User: The target is methylated-DNA-[protein]-cysteine S-methyltransferase DNA binding domain-containing protein, from Mycosphaerellales.

Target sequence: MPRSEEAAMWYSAVYKAVQEVPYGRVTSYGHIARLLGYPERPRQVGICLKHLPEYADQPDARFNSTTVPWQRIINSKGIISHRGVGGAAKQEAALIQEGVEVTRGSLGERIIDFTVYGWFPPRLPSDREQEEMRAG

Starting binder: DEEDEVTEENVQLYLLLEVAMDEYLAAGGSDDANVEEQFRDADDLFSTPANKAKFFADFRAFKRAVRAGDEETMASFRRRSRAARELMHRRIQ

Reply: Nothing here has been measured; every structure and every effect on binding is a model's prediction.

User: Binder loop residue Asp44 hydrogen-bonds to target Gln44. Is the binder improved by p.Asp44Phe?

Reply: It appears not; predicted binding hardly changes. Phe44 rests against target Arg41 and Gln44, perhaps offsetting the lost hydrogen bond. The starting binder remains the template, the best design so far.

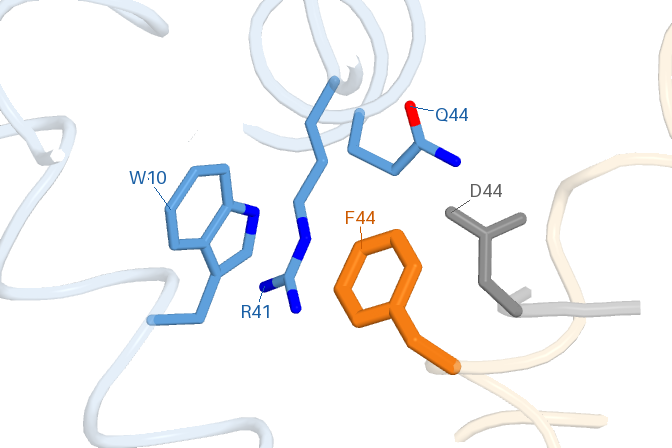
The site of p.Asp44Phe, with the old side chain gray, the new one orange, and target Trp10, Arg41 and Gln44 blue. Throughout, dashed lines are the polar contacts of just the one model drawn; the text goes by what most predictions agree on, which may be fewer bonds.

User: Binder loop residue Ser47 lies against target Arg3 and hydrogen-bonds to it. Would you tag p.Ser47Met better, worse or a tie?

Reply: Better, by prediction, so this becomes the template. Met47 only grazes Arg3, which doesn't explain the gain. The loop may settle differently: binder Leu45 shifts from target Gln44 to Arg41. Binder Asp22 also gains a salt bridge to target Lys50.

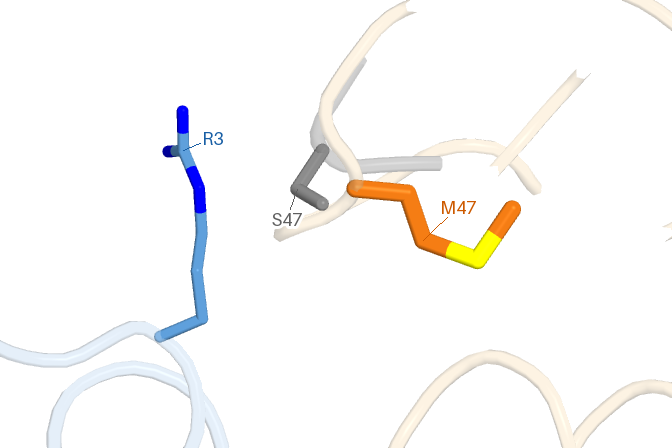
The site of p.Ser47Met, with target Arg3.

User: Binder Phe39, in helix 2, leans on target Arg43. Binder His89, in helix 4, touches target Pro53 and hydrogen-bonds to Gln58 and the His51 backbone. Is binding diminished by p.Phe39Leu with p.His89Arg?

Reply: Yes, predicted binding falls. Leu39 hardly reaches Arg43, and Arg89 keeps only a contact with Gln58, without the hydrogen bonds. Arginine may be too long for the histidine's niche, but this pair can't separate the edits.

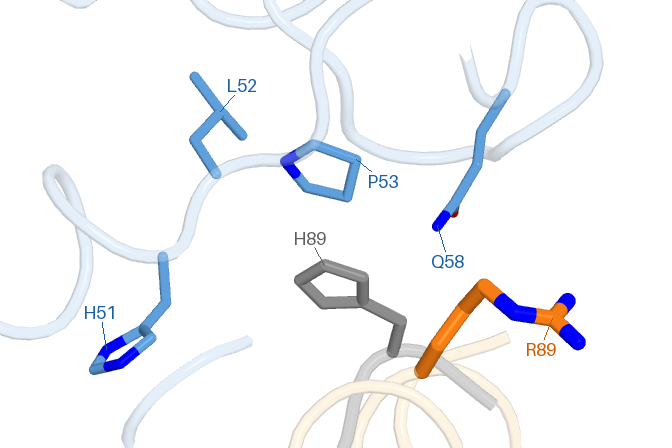
The site of p.His89Arg, with target His51, Leu52, Pro53 and Gln58.

User: In binder helix 1, Glu18 hydrogen-bonds to target His51, and Asp22 forms a salt bridge with target Lys50. Do p.Glu18Asp and p.Asp22Glu together cost us anything?

Reply: No cost; modelled binding holds, and the template stays. Asp18 keeps the hydrogen bond, while Glu22 only brushes Lys50, suggesting that this salt bridge is dispensable.

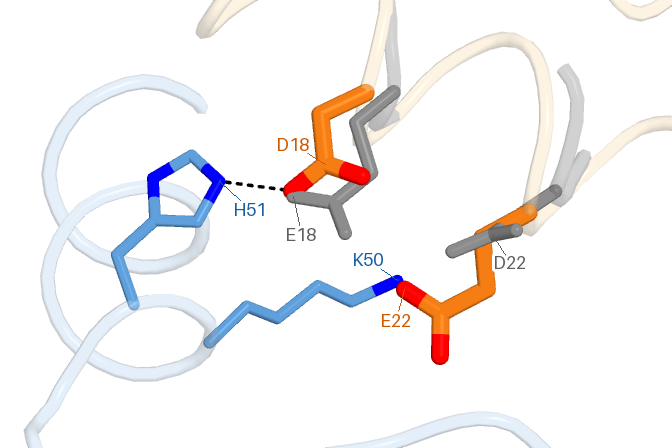
The sites of p.Glu18Asp and p.Asp22Glu, with target Lys50 and His51.

User: Binder loop residue Leu45 sits against target Arg41. Briefly, how does p.Leu45Val change binding?

Reply: It leaves predicted binding about as is, and isn't kept. Val45 still meets Arg41, and its backbone hydrogen-bonds to target Arg3. A smaller nonpolar side chain seems sufficient.

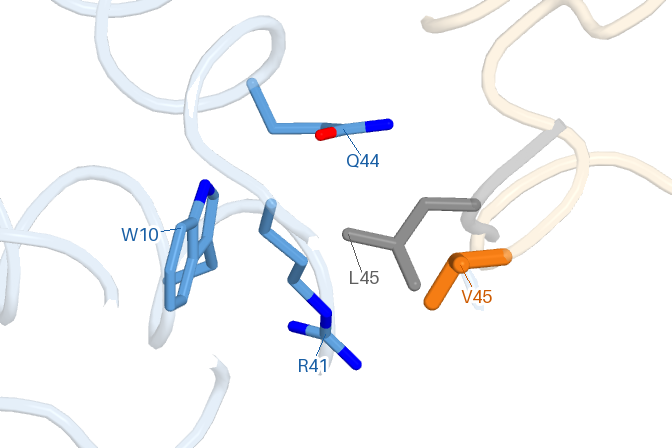
The site of p.Leu45Val, with target Trp10, Arg41 and Gln44.

User: Binder Gln38, in helix 2, grazes target Arg43, while binder His89 holds target His51, Pro53 and Gln58. Is the binder improved by p.Gln38Asp with p.His89Arg?

Reply: It appears not; predicted binding worsens. The Asp38 backbone hydrogen-bonds to Arg43, but Arg89 again touches only Gln58, and binder Gln93 loses target Ala61, Arg62 and Phe63. Suspicion falls on the recurring arginine, which may unsettle the binder's tail.

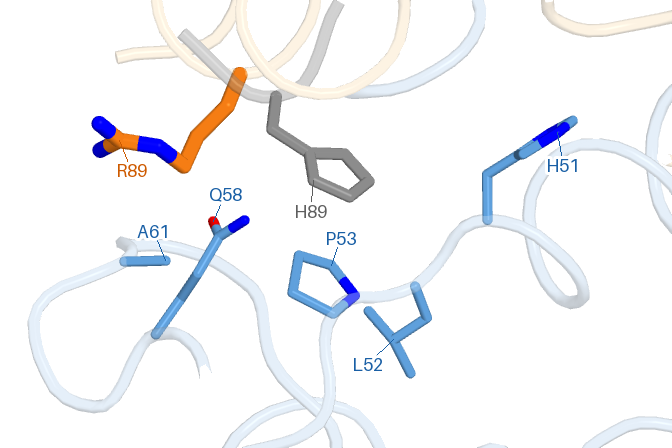
The site of p.His89Arg, with target His51, Pro53, Gln58 and Ala61.

User: Binder Glu23, in helix 1, forms salt bridges with target Arg43 and Arg83. Binder loop residue Phe46 nestles against target Glu6, Ala7 and Trp10. Is p.Glu23Arg with p.Phe46Ile better, worse or a tie?

Reply: Far worse in the prediction, with no reliable placement of the binder, so new contacts are unknown. Arg23 would put positive charge beside the target's arginines, and Ile46 lacks the broad aromatic ring. Either could be responsible.

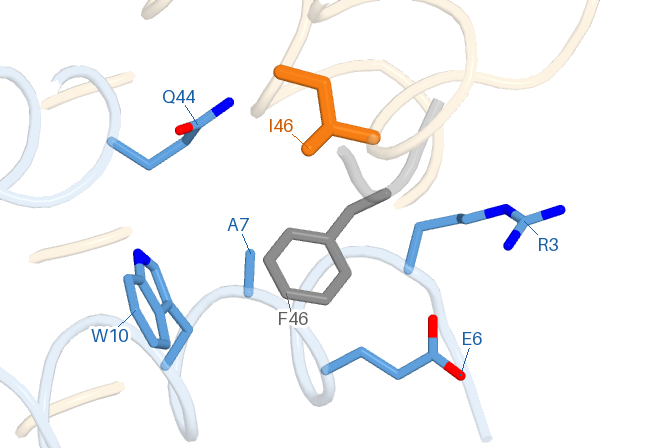
The p.Phe46Ile edit overlaid on the template's pose, with target Glu6, Ala7 and Trp10.

User: Binder Asp43, in helix 2, lightly touches target Gln44. Is binding diminished by p.Asp43Asn?

Reply: No, predicted binding is essentially undiminished, and the template stands. Asn43 has no lasting target contact, so the charge at this peripheral position probably matters little.

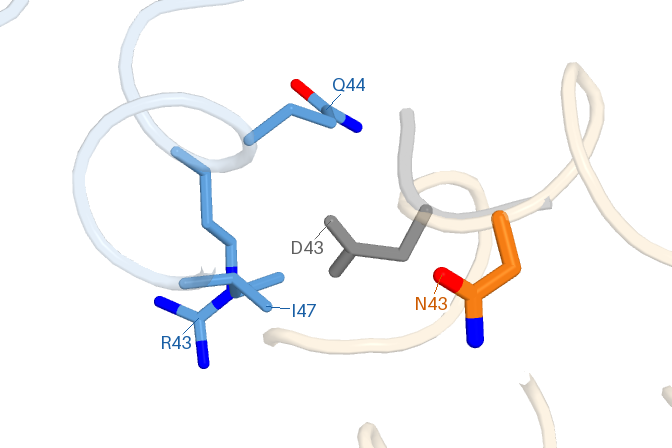
The site of p.Asp43Asn, with target Arg43, Gln44 and Ile47.

User: Binder Leu15, in helix 1, presses against target His51. Does p.Leu15Asn cost us anything?

Reply: Yes, much of the predicted binding is lost. Asn15 still touches His51, so contacts alone don't explain it. A polar amide is probably costly to bury where leucine was, and asparagine also suits a helix less well.

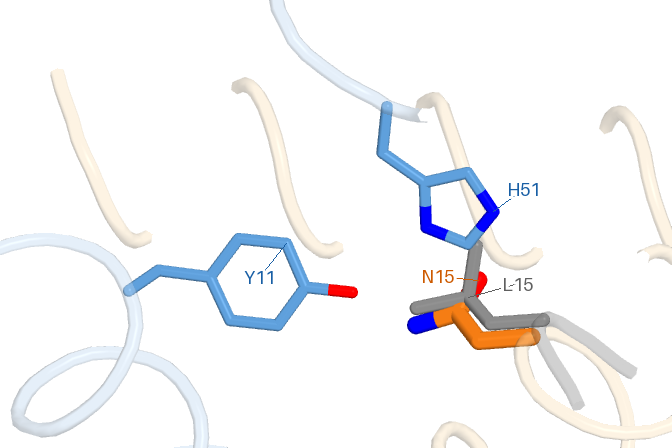
The site of p.Leu15Asn, with target Tyr11 and His51.

User: Back at binder Leu45, which rests on target Arg41, what does p.Leu45Arg do?

Reply: It sharply erodes predicted binding. Arg45 touches and hydrogen-bonds to target Tyr38, but brings its positive charge close to Arg41. Since valine is tolerated here, repulsion is a likelier cause than losing leucine itself.

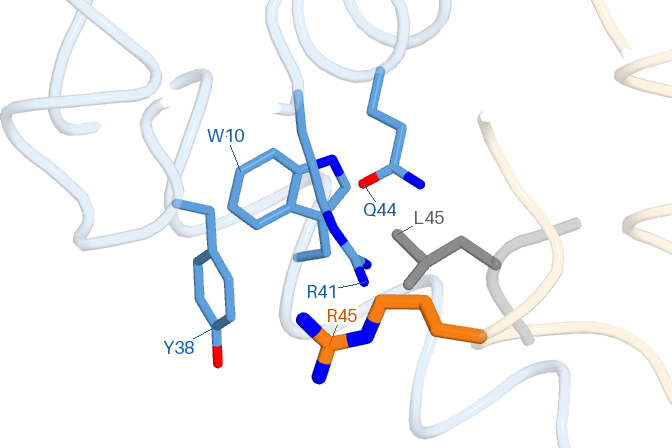
The site of p.Leu45Arg, with target Trp10, Tyr38, Arg41 and Gln44.

User: Binder Leu16, in helix 1, just reaches target Ile47. Is the binder improved by p.Leu16Lys?

Reply: It appears not; predicted binding worsens greatly, and the model cannot settle on a bound arrangement. So faint a contact doesn't explain that. Lysine may bring charge into a nonpolar patch or disturb the binder's own packing.

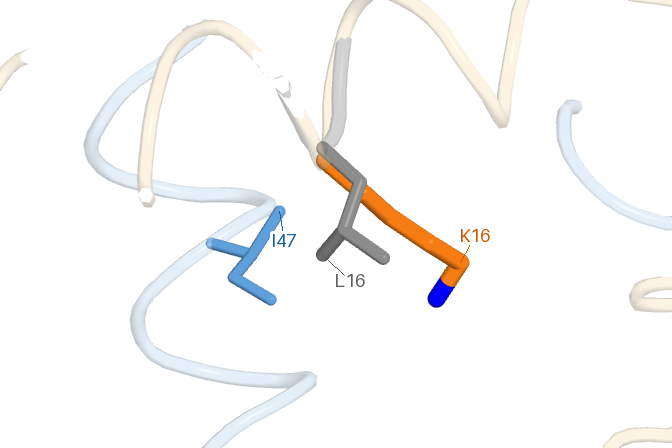
The p.Leu16Lys edit overlaid on the template's pose, with target Ile47.

User: Binder Arg85, in helix 4, lies along target His51 and hydrogen-bonds to the target's Lys50 backbone. Which tag fits p.Arg85Asn: better, worse or tie?

Reply: Worse, as modelled. Asn85 loses the hydrogen bond and scarcely meets His51, probably because it is too short to span the gap.

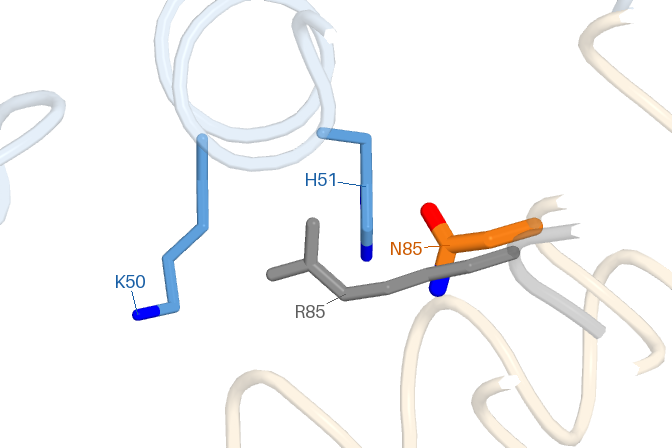
The site of p.Arg85Asn, with target Lys50 and His51.

User: Binder Leu15 contacts target His51, and binder Ile92, in helix 4, fits among target Ala8, Tyr11, Tyr15 and Pro53. Is binding diminished by p.Leu15Asn with p.Ile92Val?

Reply: Yes, the predicted drop is large. Asn15 keeps His51 and hydrogen-bonds to Tyr11, while Val92 trades Pro53 for target Phe63. Asn15 alone already gives a large drop, so this says little about valine.

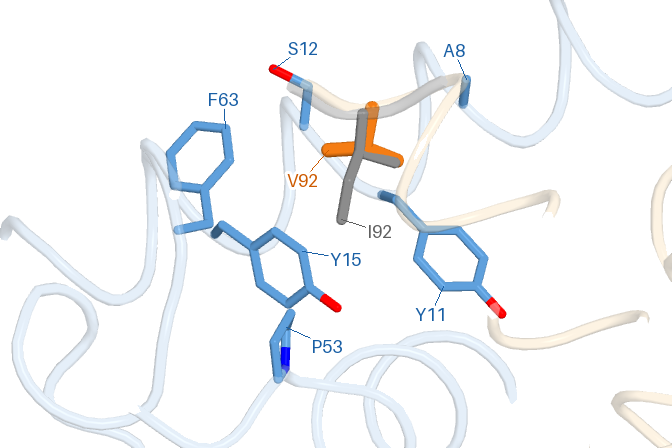
The site of p.Ile92Val, with target Ala8, Tyr11, Tyr15, Pro53 and Phe63.

User: Binder Phe39 leans on target Arg43, while binder Arg67, in helix 3, has no consistent target contact. Do p.Phe39Leu and p.Arg67Ala together cost us anything?

Reply: No, they gain predicted binding, and both join Met47 in the template. Leu39 only skims Arg43 and Ala67 stays off the target, so contacts don't explain the gain, and neither edit can take sole credit. Leu39 being acceptable here does point further to Arg89 in their earlier pairing.

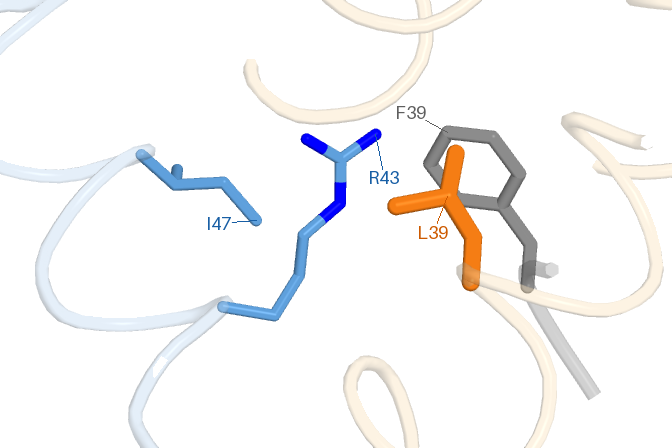
The site of p.Phe39Leu, with target Arg43 and Ile47.

User: Binder Leu16 grazes target Ile47, and binder His89 engages target His51, Pro53 and Gln58. How does p.Leu16Ala with p.His89Arg change binding?

Reply: It erodes predicted binding severely. Ala16 brushes target Arg43 and Ile47, and Arg89 hardly meets Gln58. Binder Leu15 and Arg85 lose hydrogen bonds to target His51 and Lys50, respectively. Lost nonpolar bulk at position 16 may compound the loss of the histidine.

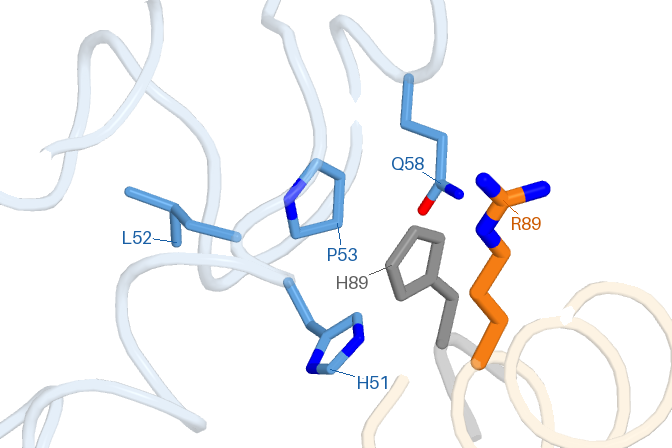
The site of p.His89Arg, with target His51, Leu52, Pro53 and Gln58.

User: Binder Arg40, in helix 2, makes no regular target contact, unlike binder His89 at target His51, Pro53 and Gln58. Is the binder improved by p.Arg40Thr with p.His89Arg?

Reply: It appears not; predicted binding is much worse. Thr40 stays off the target, Arg89 retains only Gln58, and binder Arg85 loses its hydrogen bond to target Lys50. Every design with Arg89 falls behind, though it never appears alone, and threonine might also weaken helix 2.

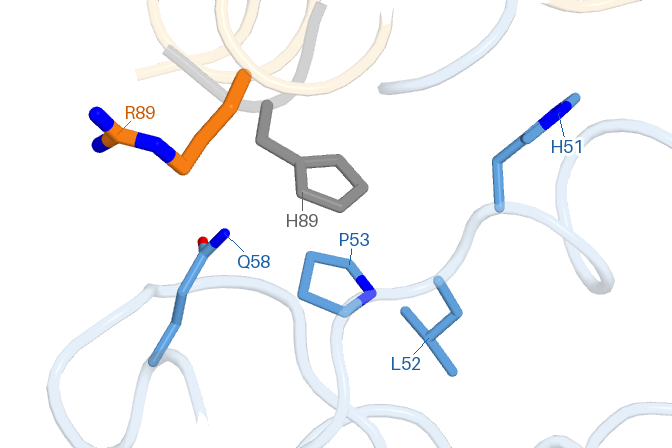
The site of p.His89Arg, with target His51, Leu52, Pro53 and Gln58.

User: The binder's C-terminal Gln93 touches target Ala61 and hydrogen-bonds to the backbone of target Arg62 and Phe63. Better, worse or tie for p.Gln93Leu?

Reply: Worse, the model predicts. Leu93 contacts target Pro53 and Ala61, but its side chain cannot hydrogen-bond. That stretch of target backbone apparently prefers a polar partner.

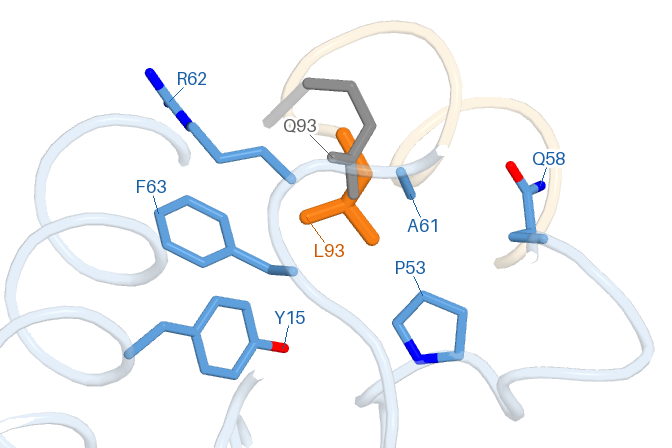
The site of p.Gln93Leu, with target Pro53, Ala61, Arg62 and Phe63.

User: Binder Glu23 pairs with target Arg43 and Arg83 through salt bridges. Is binding diminished by p.Glu23Gln?

Reply: Yes, predicted binding is greatly diminished. Gln23 holds no stable target contact despite its similar size, so the negative charge is probably what counts. That also fits the large drop in the design carrying Arg23.

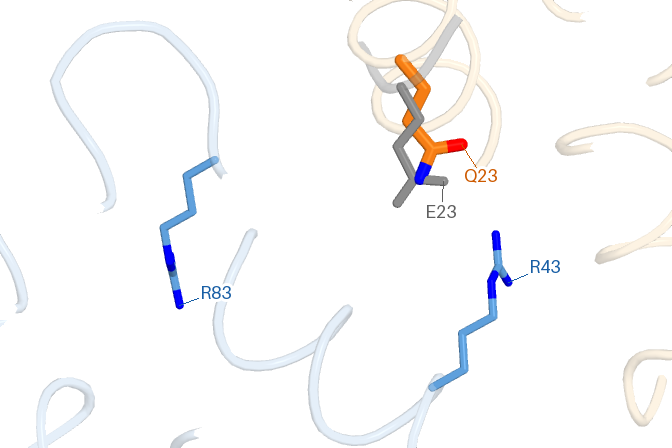
The site of p.Glu23Gln, with target Arg43 and Arg83.

User: Which design comes out best overall?

Reply: The template carrying p.Phe39Leu, p.Ser47Met and p.Arg67Ala. It is predicted to bind far better than the starting binder, with a confidently modelled interface.

Its sequence: DEEDEVTEENVQLYLLLEVAMDEYLAAGGSDDANVEEQLRDADDLFMTPANKAKFFADFRAFKRAVAAGDEETMASFRRRSRAARELMHRRIQ

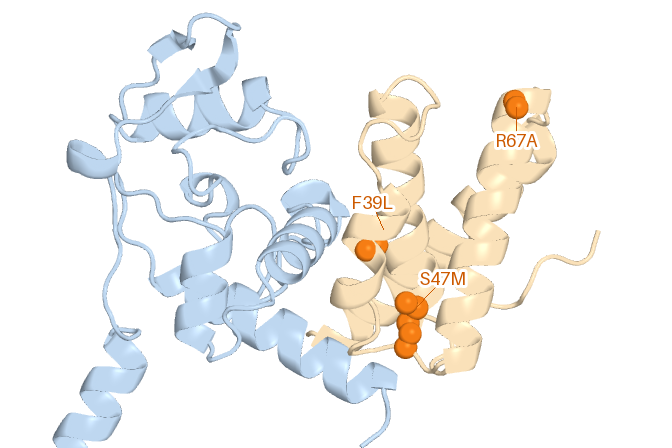
The whole final complex, with the target pale blue, the binder pale orange, and side chains that differ from the start as orange spheres.

User: What does this target want from a binder?

Reply: In binder helix 1, the predictions favor a negative charge at position 23 for target Arg43 and Arg83, and nonpolar leucines at 15 and 16, by target His51 and Ile47.

At the binder's C-terminal end, they favor a long hydrogen-bond donor at 85 for the target's Lys50 backbone, and a polar amide at 93 for the backbone of target Arg62 and Phe63. Histidine appears to suit 89, against target His51, Pro53 and Gln58. Binder Ile92 and Phe46 cover nonpolar surface around target Tyr15 and Trp10, respectively, though neither is changed alone.

Binder positions 18, 22, 43 and 44 tolerate the edits tried, and 45 accepts leucine or valine. Met47 and the Leu39 and Ala67 pair are favored despite little direct contact.

The predictions argue against removing the binder's charge at 23, placing asparagine at 15 or lysine at 16, putting positive charge at 45 beside target Arg41, and giving up the hydrogen bonds at 85, 89 and 93.